Student: The target is a nucleotidyltransferase domain-containing protein from Pseudomonadota: MTREAPHSEILAVLATLCERLPTTRWYGFGSFFNGRASFSDIDILAVSRDERESLDVRKALSELSSAWPIHLIVMTKDEAVETDFVARQGCRLLTGD

The starting nanobody, numbered sequentially, is: QVQLQESGGGLVQAGGSLRLSCAASGSISNFYMMGWYRQAPGKQRELVAAILSDGSTVYANSVKGRFTISRDNAANTVYLQMNSLKPEDTAVYYCNVRLLLTGGVDEYYWGQGTQVTVSS

Predicted complex (target, then binder):
Amino acid sequence: MTREAPHSEILAVLATLCERLPTTRWYGFGSFFNGRASFSDIDILAVSRDERESLDVRKALSELSSAWPIHLIVMTKDEAVETDFVARQGCRLLTGD
Amino acid sequence: QVQLQESGGGLVQAGGSLRLSCAASGSISNFYMMGWYRQAPGKQRELVAAILSDGSTVYANSVKGRFTISRDNAANTVYLQMNSLKPEDTAVYYCNVRLLLTGGVDEYYWGQGTQVTVSS
């Protein structure tokens, strides 16, 4: 499976979400974003400013369906820092800031 | 779907130890993060310790070297060993499990909490 079509579709969705949620940072991780071989899942991390924004992010995405097997993780900036999740998972910034 | 039951809290003198347990009713095999948060009166809930899906563990700076998170081989119970307890550790401790959900947003599960009180 090539990455081109799902990658462009996901980025288009995220661009729309960034307009609604300008303080949320979006990262990709896992084999789809960091691997050279095939992938089965598309791992995305949303880092929100606080717990209220996390709820808004979760609501926005739960209303959107995708033809792709996306694993979506939402955490606050404090949680991302304390767990060092971005570095540990080799996350790549997709949008935000 | 998943229910979490904490136990092991109580009253203890400073310098003492407690062991918290969190038993899950249901599959948590697809977790990406699980562990313990705490909340003292009038304060925001904070992360204490967690196990990530790659097996690595993380700790809040205030508890490093004193607290140890672990899980059962069956993976349905998470433990928090708390040593050298201080009055500032007084809080309600909550178990949290975060599961990956294909085609959607992750699922969060919280326990009801267990009180830990450390007297000086």

Tutor: All structures and outcomes here are computed predictions rather than measurements.

Student: What does the replacement L100F do in the binder's CDR3?

Tutor: The rank stays about level. Neither version is placed confidently on the target, so we keep the start.

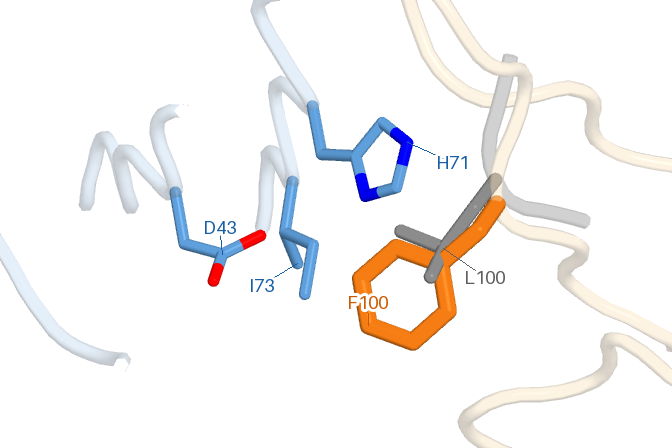
L100F near target His71 and Ile73, with the old side chain gray, the new one orange and target residues blue. Dashes in these pictures mark polar contacts in a single prediction; the text follows the consensus of the predictions, so the two can differ.

Student: And G104R with V105L, in the same loop?

Tutor: Again, little changes. Leu105 now rests against target Leu61, Ser62 and Leu72, while Arg104 grazes Ile70 and Leu72, but these contacts bring no gain.

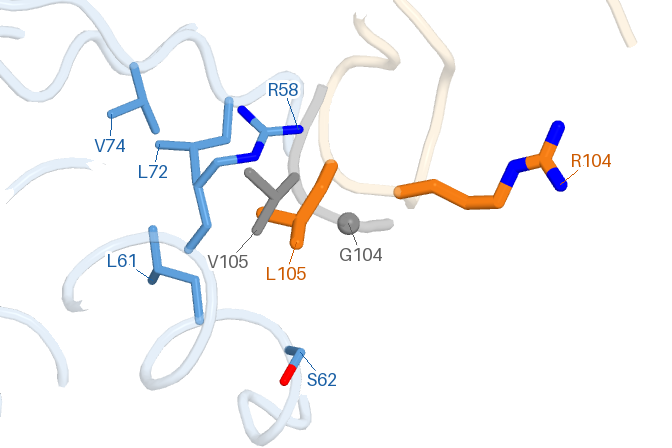
G104R and V105L near target Leu61, Ser62 and Leu72.

Student: What about Y32W in CDR1 with G103E in CDR3?

Tutor: That ranks higher and becomes the working design. A pose emerges, with Trp32 on target Ile73, Met75 and Phe85, and Glu103 against Pro69. A broad indole ring suits such a hydrophobic patch, though this step cannot separate the replacements.

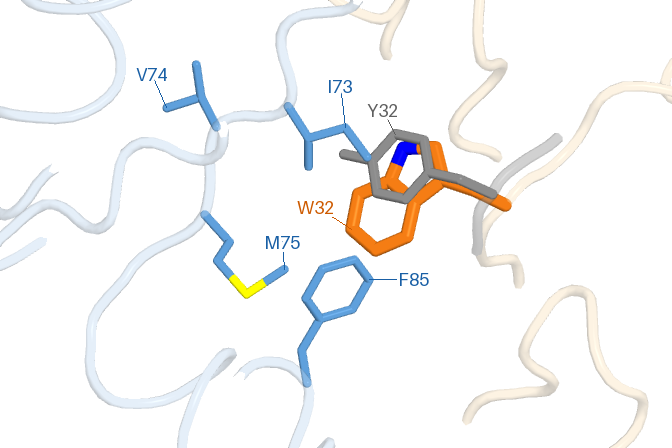
Y32W beside target Ile73, Met75 and Phe85.

Student: Suppose CDR3 takes L101R and D106R.

Tutor: It ranks far lower, with no reliable pose. Leu101's backbone was hydrogen-bonded to target His71. Asp106 paired backbones with target Leu72, lay against Ile73 and held Arg58 by a hydrogen bond and salt bridge. Reversing its charge could repel Arg58, though either replacement may contribute.

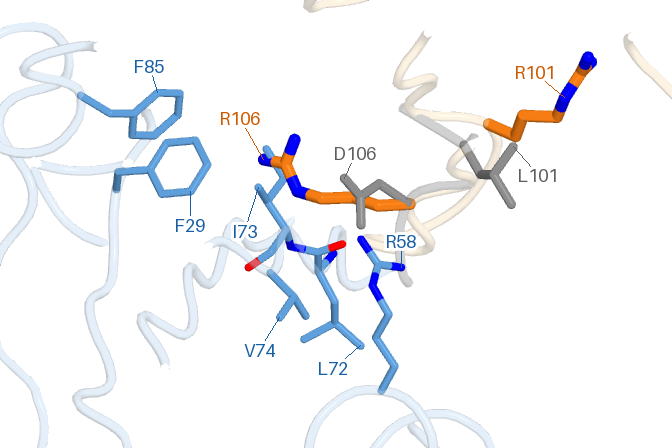
D106R and L101R overlaid on the earlier pose, near target Arg58 and Leu72.

Student: How does E103W fare?

Tutor: About the same, so Glu103 stays. Tryptophan trades the packing on target Pro69 for light contact with Ser66 and Ile70, and binder Leu101 and Thr102 lose their backbone hydrogen bonds to His71. The position evidently tolerates bulk without profiting from it.

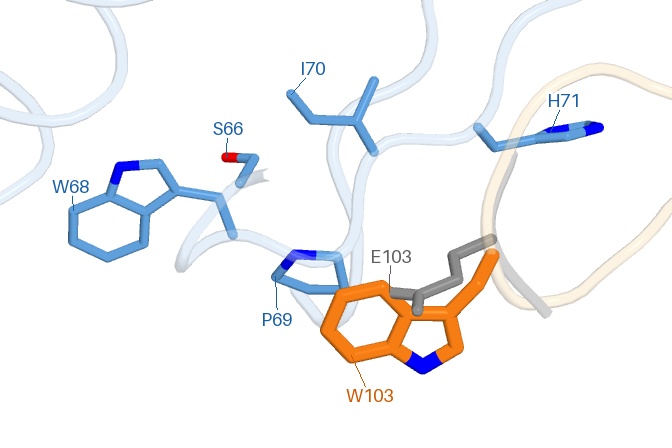
E103W near target Ser66, Pro69 and Ile70.

Student: And D54E in CDR2 with R98Q in CDR3?

Tutor: The pair ranks much lower, and its placement becomes uncertain. Asp54 had a salt bridge to target Arg88, and Arg98 to target Glu79. Glutamate keeps the charge but reaches farther, while glutamine is neutral, so either pairing might suffer.

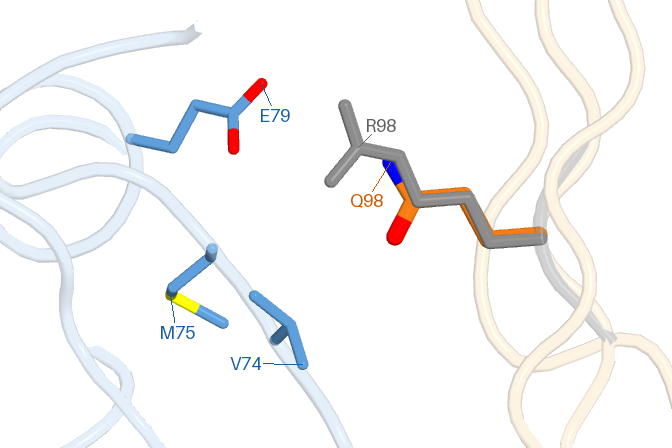
R98Q overlaid on the earlier pose, near target Glu79.

Student: What happens with T102A and V105S in CDR3?

Tutor: They rank far lower, without a dependable pose. Thr102's backbone bonded to target His71, which alanine could also do. Val105 nestled against target Arg58, Leu61 and Leu72, a largely greasy surface ill suited to serine. That suggests an explanation without isolating it.

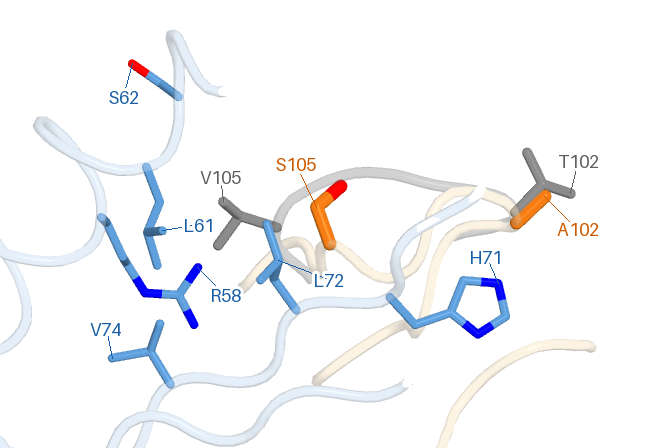
V105S and T102A overlaid on the earlier pose, near target Leu61, His71 and Leu72.

Student: What does L100F do in this working design?

Tutor: The rank hardly moves. Both side chains lie against target Ile73, so the ring seems to add nothing, and leucine stays.

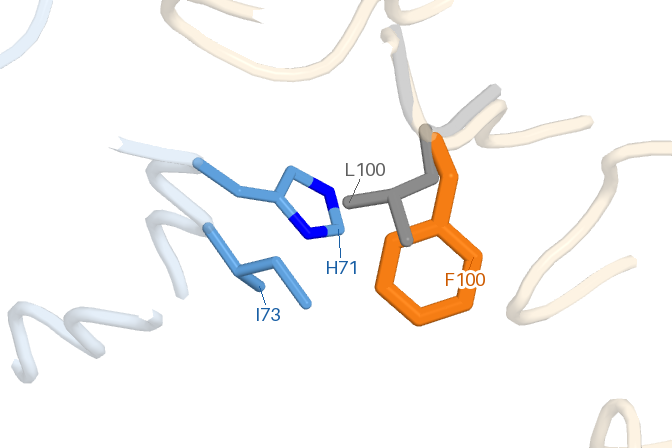
L100F beside target His71 and Ile73.

Student: And L52Q, in CDR2?

Tutor: That ranks far lower and leaves the pose in doubt. Leu52 only brushed target Thr83 and Arg88, too little to explain such a fall. Perhaps its nonpolar side chain supports the binder's own loops.

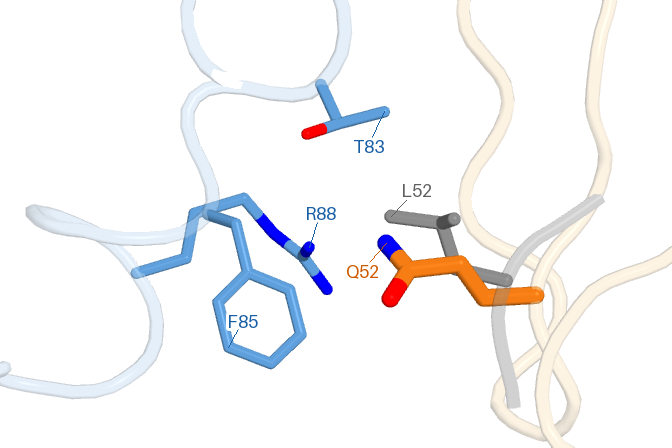
L52Q overlaid on the earlier pose, near target Thr83 and Arg88.

Student: What about R98S alone?

Tutor: Much lower, with no trustworthy placement. Short, neutral serine cannot replace the salt bridge to target Glu79. This isolates Arg98 as important, probably for its charge and reach.

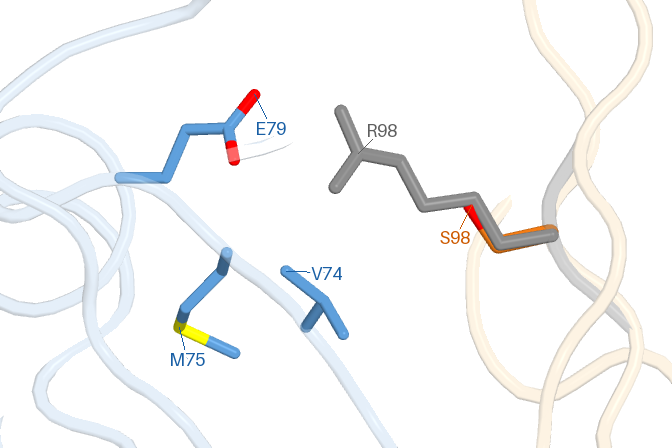
R98S overlaid on the earlier pose, near target Glu79.

Student: How does Y59D in CDR2 come out?

Tutor: It ranks higher and is carried forward. Tyrosine and aspartate both just skim target Glu82, so the contacts leave the gain unexplained.

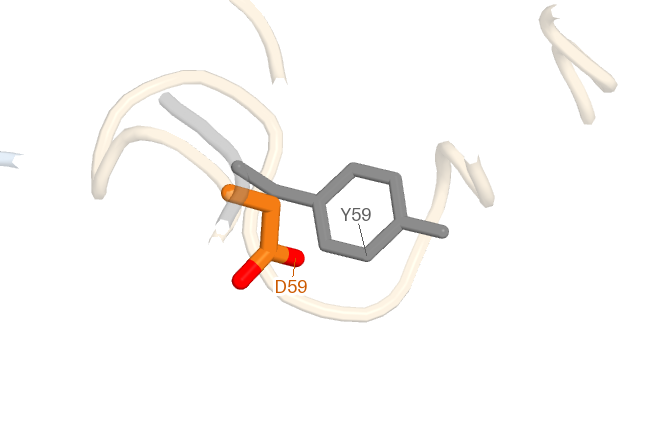
Y59D, with no target residue close enough to be drawn.

Student: And L52N?

Tutor: It ranks far lower, and the pose is no longer reliable. Leu52 had only slight contact with target Arg88. Both polar amides fare badly here, which suggests that hydrophobic character matters.

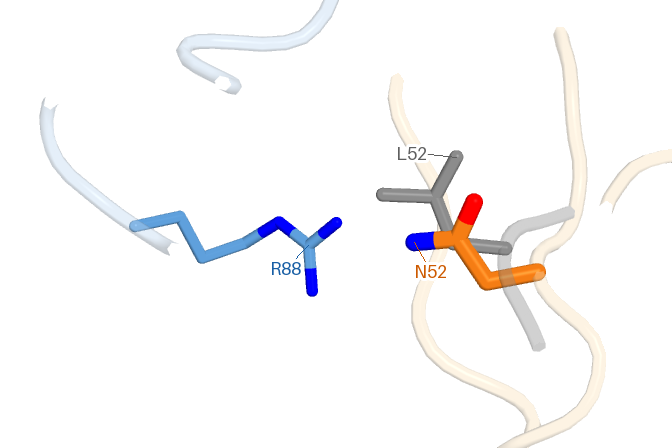
L52N overlaid on the earlier pose, near target Arg88.

Student: What if CDR3 takes R98M and Y108N?

Tutor: The design ranks much lower, with its placement uncertain. Arg98, though close to the like charge of target Arg58, bridged to Glu79 and hydrogen-bonded to Val74's backbone. Methionine has length but no charge. Tyr108's ring, which lay on Arg58, also goes, so the causes are entangled.

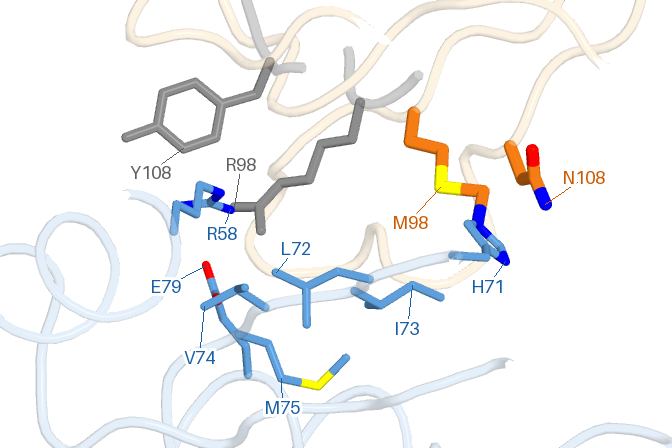
R98M and Y108N near target Arg58, Val74 and Glu79.

Student: And E103G, restoring the starting residue?

Tutor: It ranks higher, giving a new working design. Glu103 was only skirting the target from Trp68 to His71, whereas Gly103 forms a backbone-to-backbone hydrogen bond with Ile70. Binder Thr102 exchanges its backbone bond to His71 for another hydrogen bond there, and Asp106 gains packing on Ile73 as Leu100 loses it. Glycine's flexibility may let the loop settle along the target's strand.

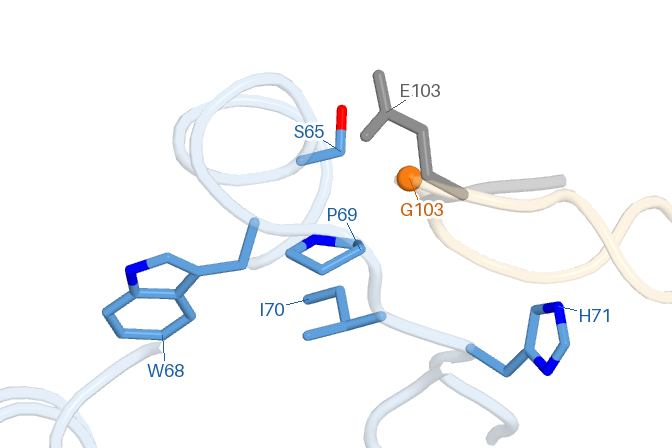
E103G near target Trp68, Pro69, Ile70 and His71.

Student: What does Y108R do?

Tutor: The rank is essentially unchanged, so it is not kept. Like tyrosine, arginine lies against target Arg58, now bringing like charges together. It gains a salt bridge to target Glu51, but binder Arg45 loses its own. These effects may cancel, despite added contacts from binder Leu100 to Ile73 and Asp106 to Val74's backbone.

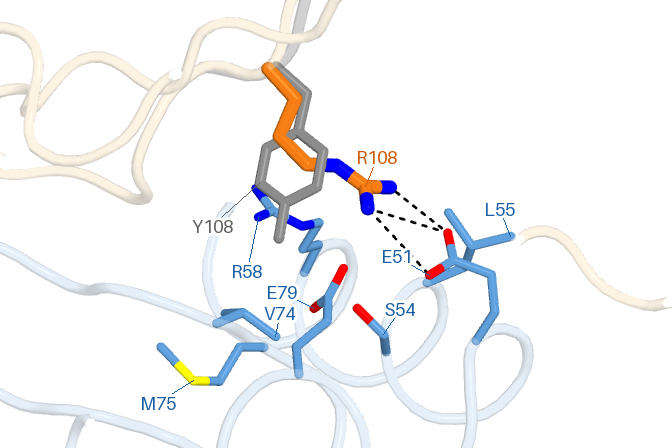
Y108R between target Glu51 and Arg58.

Student: And G103L with Y108F?

Tutor: Together they rank far lower, with no convincing pose. Leucine may disturb Gly103's backbone bond to target Ile70, while phenylalanine removes the hydroxyl from the ring on target Arg58. Position 103 accepted large residues earlier, so bulk alone is a doubtful explanation.

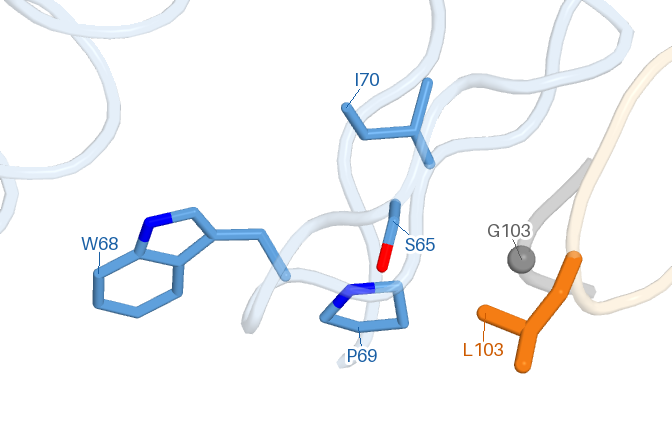
G103L near target Pro69 and Ile70.

Student: What about S56W in CDR2 with D106H?

Tutor: This ranks much lower, and the pose becomes doubtful. Tryptophan removes the small hydroxyl side chain of Ser56, which was hydrogen-bonded to target Arg88. Histidine removes the acid facing target Arg58 and might unsettle the backbone pairing with Leu72. Either could be responsible.

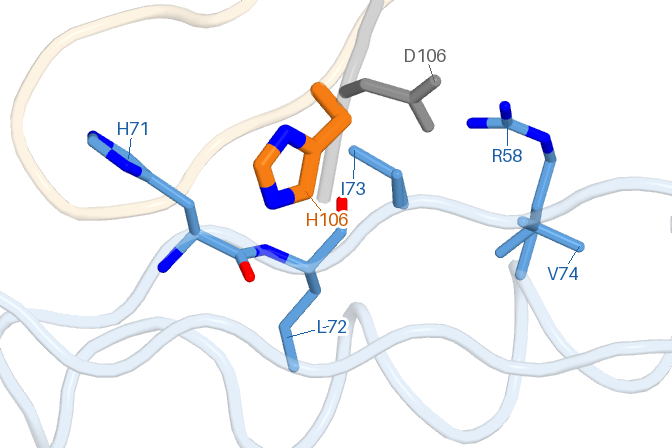
D106H overlaid on the earlier pose, near target Arg58 and Leu72.

Student: Suppose L101R and Y108R come together.

Tutor: They rank higher, and both join the working design. Arg108 again lies on target Arg58 and takes over Glu51 from binder Arg45. Since that alone was neutral, the gain seems to need Arg101, perhaps in concert with Arg108. Yet Arg101, like leucine, only grazes target Ile70 and His71, so its contacts offer no reason. Its acceptance here also points toward D106R as the cause of their earlier joint fall.

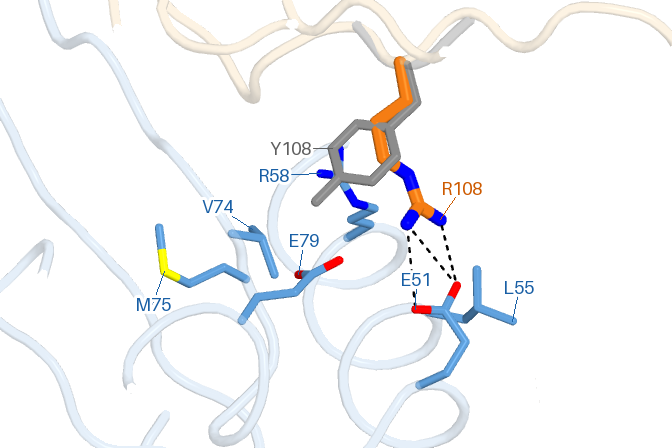
Y108R near target Glu51, Leu55 and Arg58.

Student: And W32Y, back in CDR1?

Tutor: It ranks lower, so tryptophan stays. Both rings meet target Ile73, Met75 and Phe85, but the larger probably covers them better. Binder Tyr37 also loses its packing on Glu79, and new contacts from binder Leu52, Val105 and Arg108 evidently do not compensate.

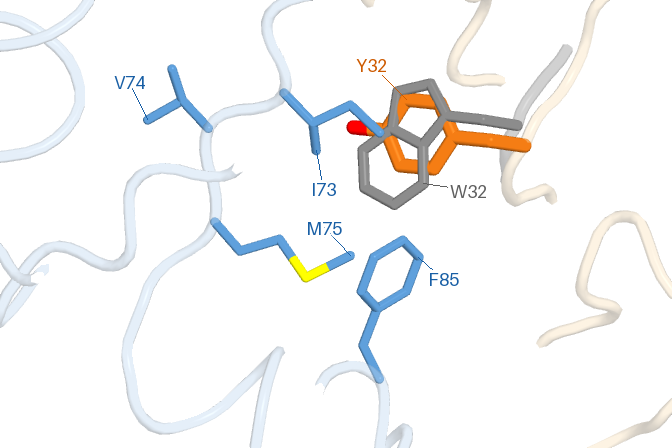
W32Y against target Ile73, Met75 and Phe85.

Student: Which design is best overall?

Tutor: The one carrying Y32W, Y59D, L101R and Y108R, which ranks far higher than the start and has a confidently predicted interface. Its sequence is: QVQLQESGGGLVQAGGSLRLSCAASGSISNFWMMGWYRQAPGKQRELVAAILSDGSTVDANSVKGRFTISRDNAANTVYLQMNSLKPEDTAVYYCNVRLLRTGGVDERYWGQGTQVTVSS

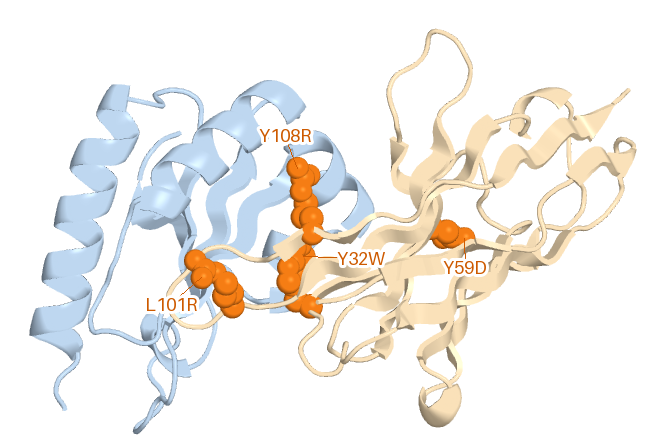
The final complex, with the target pale blue, the binder pale orange and side chains differing from the start as orange spheres.

Student: What does this target want from a binder?

Tutor: The predictions favor a CDR3 that runs along the target strand from Ile70 to Val74, pairing backbones through Gly103, Gly104 and Asp106, with Thr102 hydrogen-bonded to His71. They favor a large aromatic, Trp32, on the target's Ile73, Met75 and Phe85 patch, with nonpolar support from binder Leu100 on Ile73, Val105 on Leu61 and Val58 on Thr83.

Around that core, charges are complementary: binder Arg98 meets target Glu79, Asp106 meets Arg58, and Arg108 meets Glu51. Binder Tyr37 and Ser56 add hydrogen bonds to Glu79 and Arg88. Asp59 and Arg101 are favored too, for reasons the contacts leave open.

The clearest things to avoid, on these predictions, are losing Arg98, putting a polar amide at binder position 52 and trading Trp32 for tyrosine. Replacing Asp106 or making position 105 polar also looks risky, though that evidence comes only from paired replacements.